The target is an ACT domain-containing protein from Bacillota.

Target sequence: MLVKQLSVFMENRPGRLYKLTHALGKEGIDFVTLSIADTKDFGIVRFIARDNERAFEILKNEGFTVGITELIGVEVADKPNALAEVVALMEQENINIEYLYSFVLTNHNTAKILMRVNDTERAVKILEQKGIKLLSEKIL

Starting minibinder sequence: SEKEQSEIAFKFLRKLIKRLKEKGDKSATVQRRIALMEDLVKNVPSSEVRNLDDLMKVLDKRYGITFDDVEKLFLKAQ

Folding the sequences together gives this model.
Amino acid sequence: MLVKQLSVFMENRPGRLYKLTHALGKEGIDFVTLSIADTKDFGIVRFIARDNERAFEILKNEGFTVGITELIGVEVADKPNALAEVVALMEQENINIEYLYSFVLTNHNTAKILMRVNDTERAVKILEQKGIKLLSEKIL
Amino acid sequence: SEKEQSEIAFKFLRKLIKRLKEKGDKSATVQRRIALMEDLVKNVPSSEVRNLDDLMKVLDKRYGITFDDVEKLFLKAQ
């Protein structure tokens, strides 16, 4: 299964990130992970919330430009080589990783890796064939 | 204001187009999407694009460029 990420385009100006985090925070939305990619003028805030559907609706109602992006999530041992093995496998199979980021939950000794690739279906099959644990929306 | 938010939306799209052209991606898909986005800028009145969210809806509904497609194009433009 794929992991749903919220992506928010915003003008890169003071207070926009605060407005986003405040809108969700006052409604009690808990972030699992968050990543920002920006340019001088515009940026993308990428994140996963524990209640993505509710977060999406809150942000839509507040006038944010929000969409849903599906990512491949994998769980790996929290070791230096583990990420490199996933990256090498994608490279070996000629699958482009468009971006990736990781996070660790407080009660686990593993890392969660979220990645967007150019060939999702084939990447999932390859990861499953190698016995790599895939994440679902429910597993976070 | 609504006028200001519309201007921000068109600025976003114009900058995206400009950066994609600067990157020189010759793929048929990217070139087609540049042409479609240029058509939007030229032909869709500002009254229909009141903010960035309206822009995304117009790109999707009228031009077949989804939010996911815009995110991919933004990545290519960086």

All structures and binding changes here are computed predictions, not measurements.

## Step 1: L52N/E71L

Binder L52, on helix 3, rests against target F9 and T65. Binder E71, on helix 4, hydrogen-bonds to target S7, T69 and Y99, touches I44, and forms salt bridges with R46 and R116. True or false: L52N/E71L would outperform its parent, the starting design.

False; it is predicted to bind far worse. No reliable pose emerges, so new contacts are unknown. Leucine cannot maintain glutamate's polar network, though either mutation could be responsible.

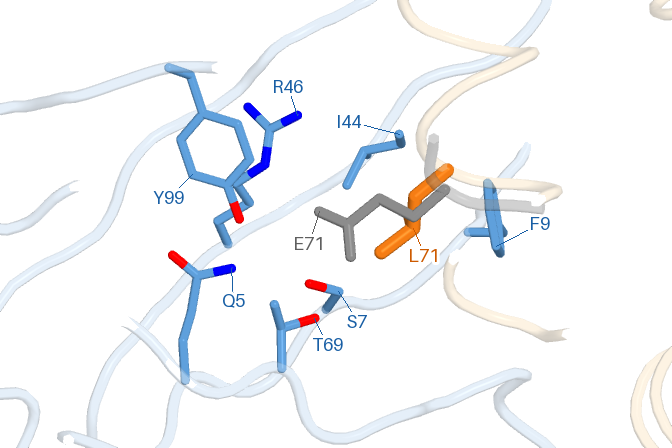
E71L near target S7, R46, T69 and Y99, with the old side chain gray, the new one orange and target residues blue. Dashes in these pictures mark polar contacts in a single prediction; a bond that most other predictions lack is treated as absent in the text.

## Step 2: V70D

Binder V70, on helix 4, touches target F9. In the model, does V70D tighten or loosen the complex?

It loosens the modelled complex greatly, leaving the binder's placement uncertain. Burying a charge against an aromatic ring probably costs too much.

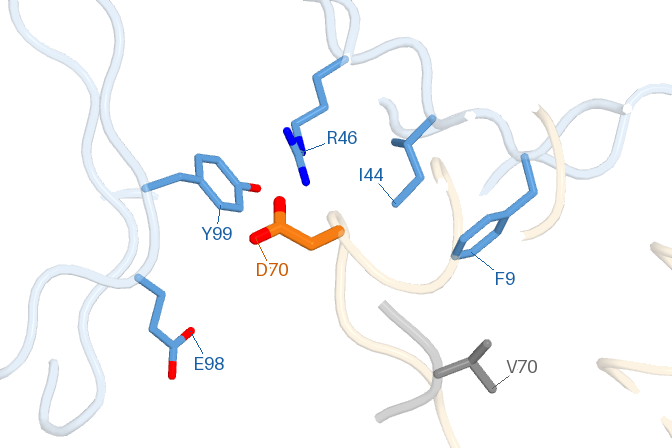
V70D laid onto the parent's pose, near target F9, I44 and R46.

## Step 3: L52F

Binder L52 meets target F9 and T65 with a branched aliphatic side chain. Is L52F worth pursuing?

No, predicted binding is worse. There is no dependable structure to inspect, but since phenylalanine is also hydrophobic, size or shape may matter here.

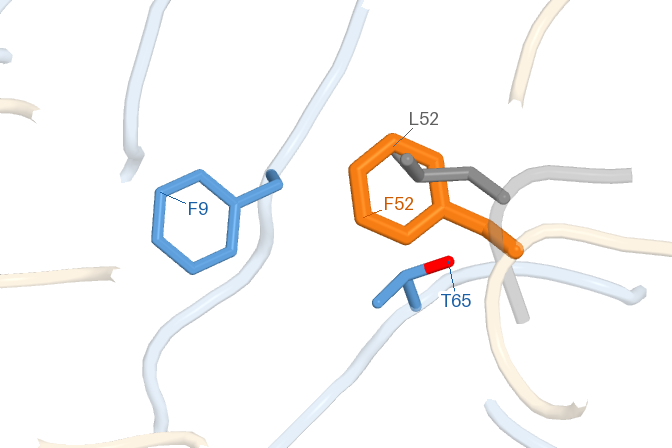
L52F beside target F9 and T65.

## Step 4: F67N/Q78I

Binder F67, on helix 4, lies across target S7, F9, T65, V66 and G67. Q78, in the binder's terminal loop, grazes target A37, D38 and T39. Is binding stronger or weaker with F67N/Q78I?

Much weaker, the model predicts, and it settles on no pose. Losing the ring's broad coverage of the target's strands is a plausible cause, although the mutations are not separated.

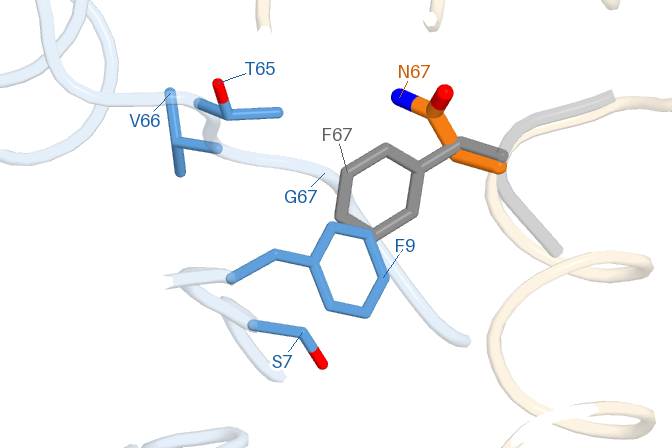
F67N among target S7, F9, T65, V66 and G67.

## Step 5: M56N

Binder M56, on helix 3, sits against target F9 and T65. Does M56N impair binding?

Yes, computed binding is impaired, and the new contacts cannot be assigned. Shorter, polar asparagine probably makes a poor substitute for methionine on this hydrophobic patch.

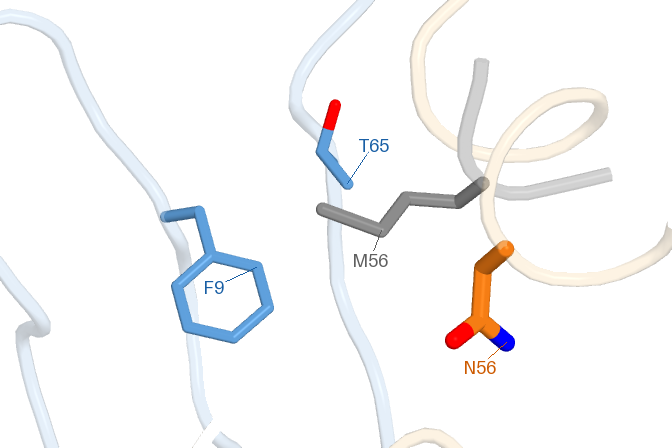
M56N beside target F9 and T65.

## Step 6: K15R

Binder K15, on helix 1, touches target D41 and forms a salt bridge with it. If the budget covers only variants that improve binding, does K15R qualify?

It doesn't; predicted binding is about level, so the parent stays. Arginine preserves the bridge, which may explain the tie. Elsewhere, binder R19 gains packing and a hydrogen bond with target T39, while binder L52 loses target F9.

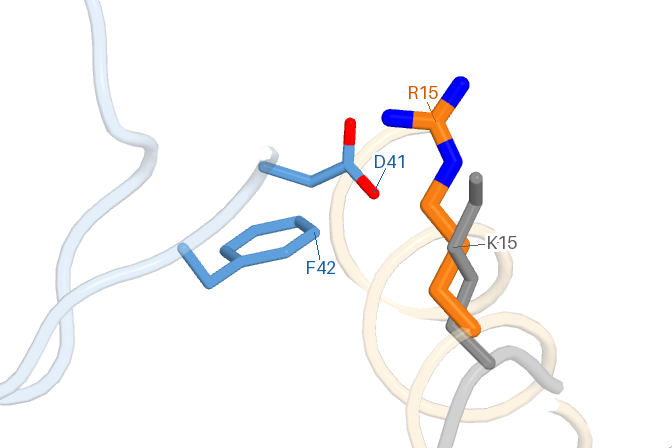
K15R near target D41 and F42.

## Step 7: D53Y/D68Y

Binder D53, on helix 3, makes a salt bridge to target K60 and a backbone hydrogen bond to T65. Binder D68, on helix 4, makes both kinds of bond with target R116. True or false: D53Y/D68Y would outperform the parent.

False; it is expected to underperform badly, and its docking is unresolved. Removing two charges that complement the target could explain this, as could the added bulk at either site.

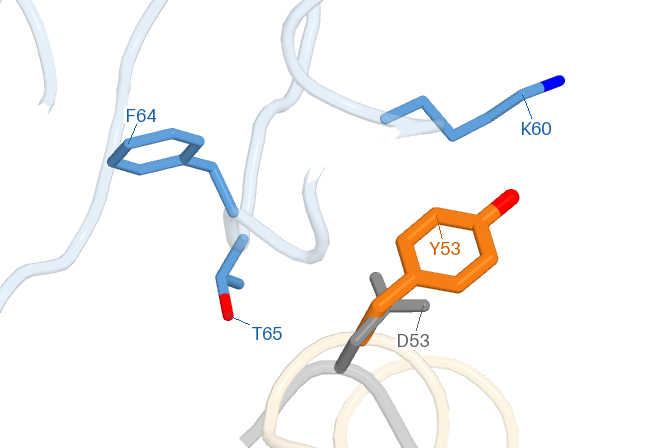
D53Y near target K60, F64 and T65.

## Step 8: F12V/L52Y

Binder F12, on helix 1, nestles against target F9 and F42, while binder L52 touches target F9 and T65. Does F12V/L52Y tighten or loosen the modelled complex?

The modelled complex loosens sharply, with no trustworthy pose. Valine may leave a gap, and tyrosine may fit poorly, as phenylalanine seems to at position 52. Their shares of the loss are unknown.

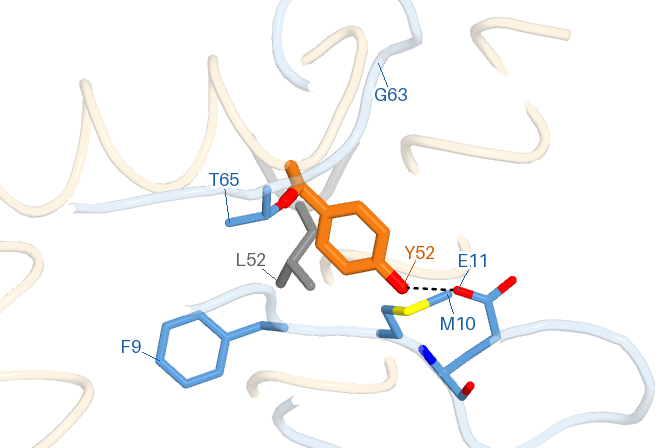
L52Y near target F9, E11 and T65.

## Step 9: E71Y

Binder E71 links target S7, T69, Y99, R46 and R116 through polar contacts. Is E71Y worth pursuing for binding?

No, it binds worse in the prediction. Its contacts are uncertain, but a neutral tyrosine cannot form salt bridges, suggesting that this site prefers a carboxylate.

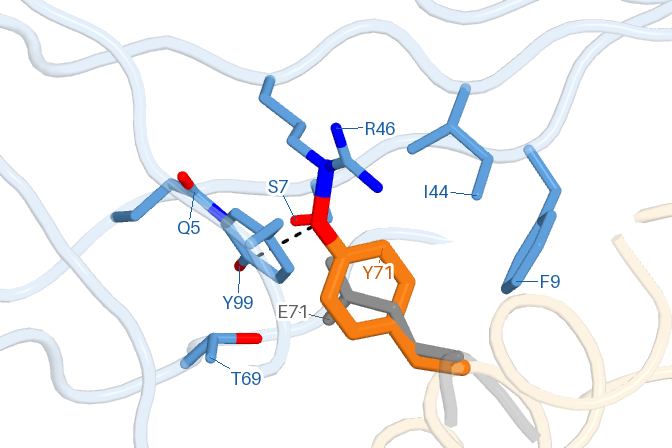
E71Y among target S7, R46, T69 and Y99.

## Step 10: E71W/L75Y

Binder E71 holds that same polar network, and L75, one turn along helix 4, leans on target Y99. Which word fits binding after E71W/L75Y: stronger or weaker?

Weaker, by a large predicted margin, and no clear pose is found. Losing the carboxylate is again a likely factor, and two large rings may also crowd the surface.

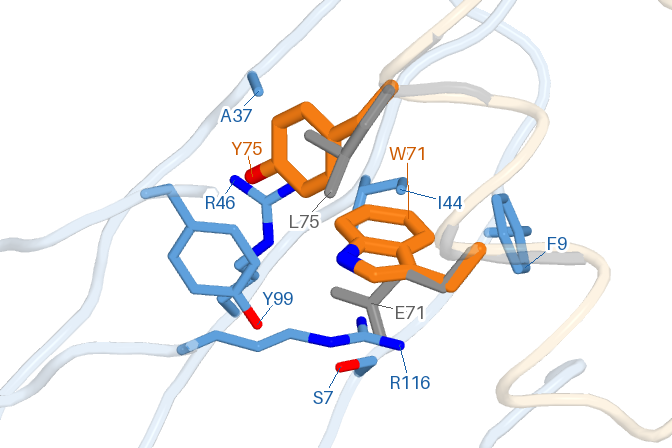
E71W/L75Y laid onto the parent's pose, near target R46, Y99 and R116.

## Step 11: K15M/Q78L

Binder K15 pairs with target D41, while binder Q78 only brushes target A37, D38 and T39. Does K15M/Q78L impair binding?

No, it improves predicted binding and becomes the parent. Binder M15 now meets target F42, binder L78 packs against target A37 and D38, and binder R19 reaches target T39. The added packing apparently outweighs two lost salt bridges, from binder position 15 to target D41 and from binder E71 to target R46. Neither mutation can be credited alone.

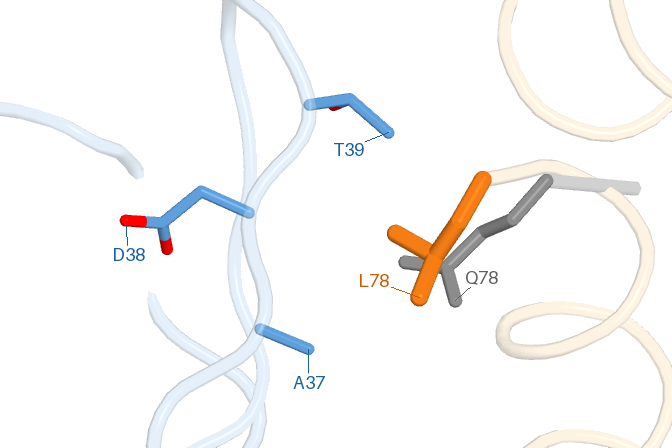
Q78L beside target A37, D38 and T39.

## Step 12: D53S/F74M

In this parent, binder D53 pairs with target K60. Binder F74, on helix 4, fits among target F9, T39, F42, G43 and I44. Does D53S/F74M earn a place in a budget reserved for better binding?

It doesn't; computed binding falls steeply. Binder S53 merely skims target G63, F64 and T65, and binder M74 loses target F9 and T39. These losses probably outweigh the gains elsewhere: binder E71 touches target F9 and recovers its bridge to R46, and binder L78 meets target T39.

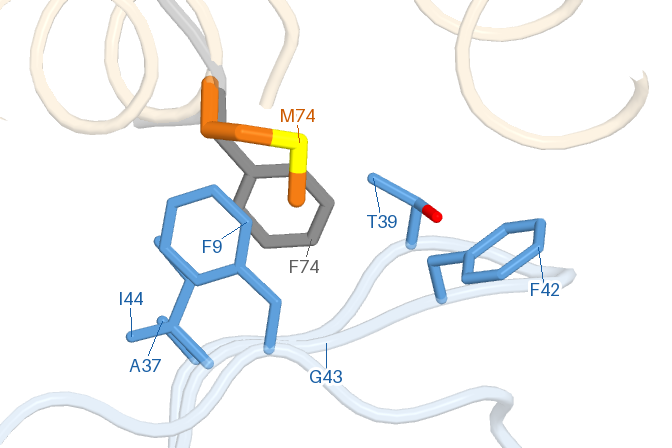
F74M among target F9, T39, F42, G43 and I44.

## Step 13: F12L/R19E

On binder helix 1, F12 contacts target F9 and F42, and R19 contacts target T39. True or false: F12L/R19E would outperform the parent.

False; the model has it underperforming. Binder L12 keeps target F42 but loses F9, and binder E19 makes no lasting contact. Leucine may be too small to span both rings, though the charge reversal could also contribute.

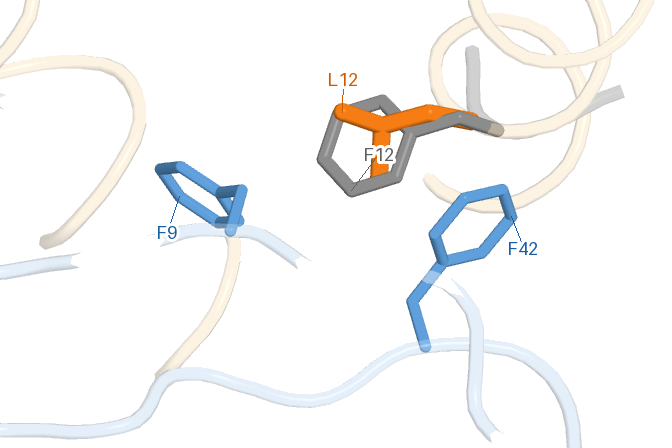
F12L beside target F9 and F42.

## Step 14: D53N

Binder D53 forms a salt bridge with target K60. In the model, does D53N tighten or loosen the complex?

It tightens the modelled complex and is carried forward. Binder N53 gives up the bridge, hydrogen-bonds to the backbone of target G63 and F64, and rests on T65. Unlike aspartate, its amide can donate hydrogen bonds, which likely suits this loop. Serine may be too short for the job and tyrosine too large, although both appear only alongside other mutations.

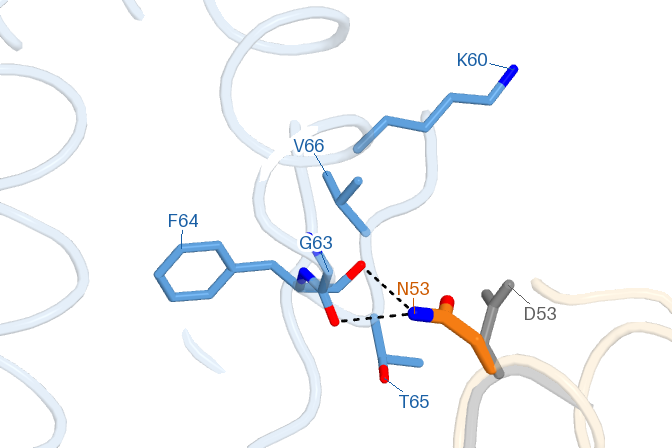
D53N near target K60, G63, F64 and T65.

## Step 15: K72W/F74M

Binder K72, on helix 4, lies against target R116 despite their like charges. Binder F74 contacts target F9, T39, F42, G43 and I44. Is K72W/F74M worth pursuing?

No, it is predicted to bind worse. Binder W72 touches target E98 and R116 and hydrogen-bonds to E98, but binder M74 retains only target F9 and G43. Binder F12 also loses target F9, and binder E71 loses its hydrogen bonds to target S7 and T69. New contacts from binder D68 to target T69 and binder L78 to target T39 apparently cannot compensate. Both F74M variants suggest that the ring matters, but neither isolates it.

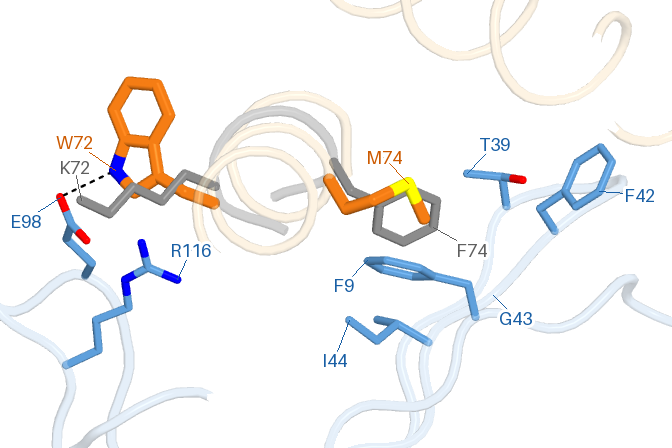
K72W/F74M near target F9, F42, I44, E98 and R116.

## Step 16: F67H/L78Q

Binder F67 covers target S7, F9, T65, V66 and G67. In this parent, binder L78 only lightly touches target A37, D38 and T39. Is binding stronger or weaker with F67H/L78Q?

Far weaker, by prediction. Binder H67 loses target S7 and T65, binder Q78 grazes target A37 and D38, and binder N53 loses its bond to the target F64 backbone. As in step 4, a smaller, more polar residue at position 67 is the suspected cause, but position 78 again changes too.

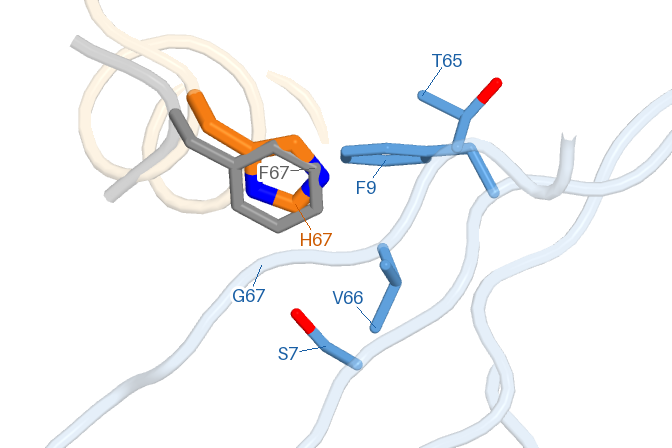
F67H among target S7, F9, T65, V66 and G67.

## Step 17: K72R/L75D

Binder K72 sits against the positively charged target R116, and binder L75 against target Y99. Does K72R/L75D impair binding?

No, predicted binding improves greatly, and both mutations are kept. Binder R72 remains beside target R116 but adds packing and a salt bridge with E98. Binder D75 trades the contact with target Y99 for a salt bridge with R46. The two new charge pairs probably explain the gain, in unknown proportions.

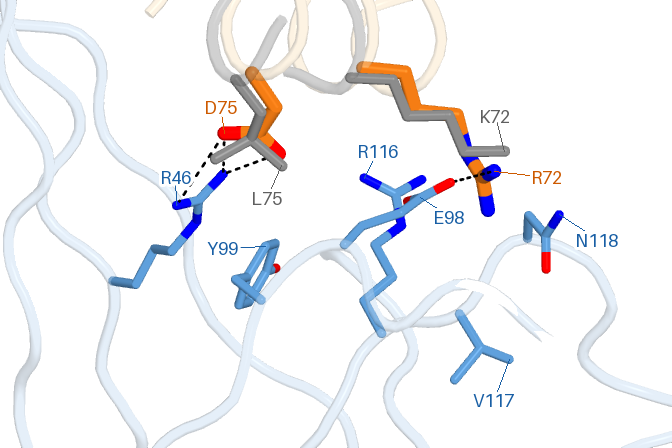
K72R/L75D near target R46, E98, Y99 and R116.

## What this target wants

The best design carries K15M/D53N/K72R/L75D/Q78L and is predicted to bind far better than the start, with a confidently modelled interface.

Final sequence: SEKEQSEIAFKFLRMLIKRLKEKGDKSATVQRRIALMEDLVKNVPSSEVRNLNDLMKVLDKRYGITFDDVERLFDKAL

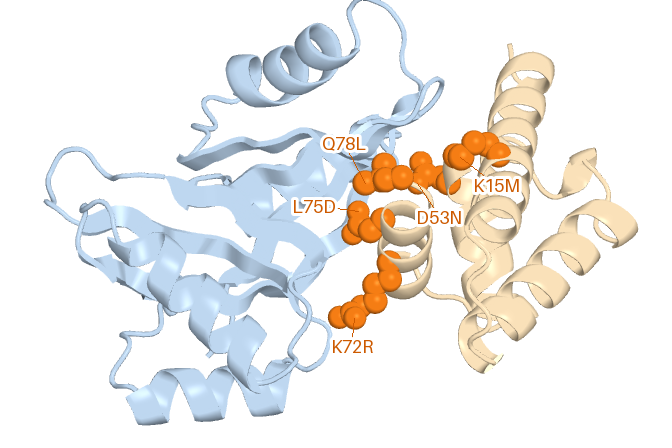
The final complex, with the target pale blue, the binder pale orange and side chains that differ from the start as orange spheres.

The predictions favor a hydrophobic core over target F9, F42, I44 and T65. On the binder, that means phenylalanines at 12, 67 and 74, supported by L52, M56 and V70. Single mutations support the latter three, while the case for the rings rests on paired mutations. At the edge, binder M15 and L78 are favored together.

Around this core, the predictions favor matched polar groups. Binder D68, E71 and D75 supply acids for target R46 and R116, with E71 also hydrogen-bonding to target S7, T69 and Y99. Binder R72 complements target E98, and a neutral amide at binder position 53 suits the backbone of target G63 and F64.

On the binder, the predictions argue against a negative charge at 70, a short polar residue at 56, an aromatic ring at 52 and uncharged, bulky replacements for E71. With less certainty, they also discourage shrinking any of the three core phenylalanines.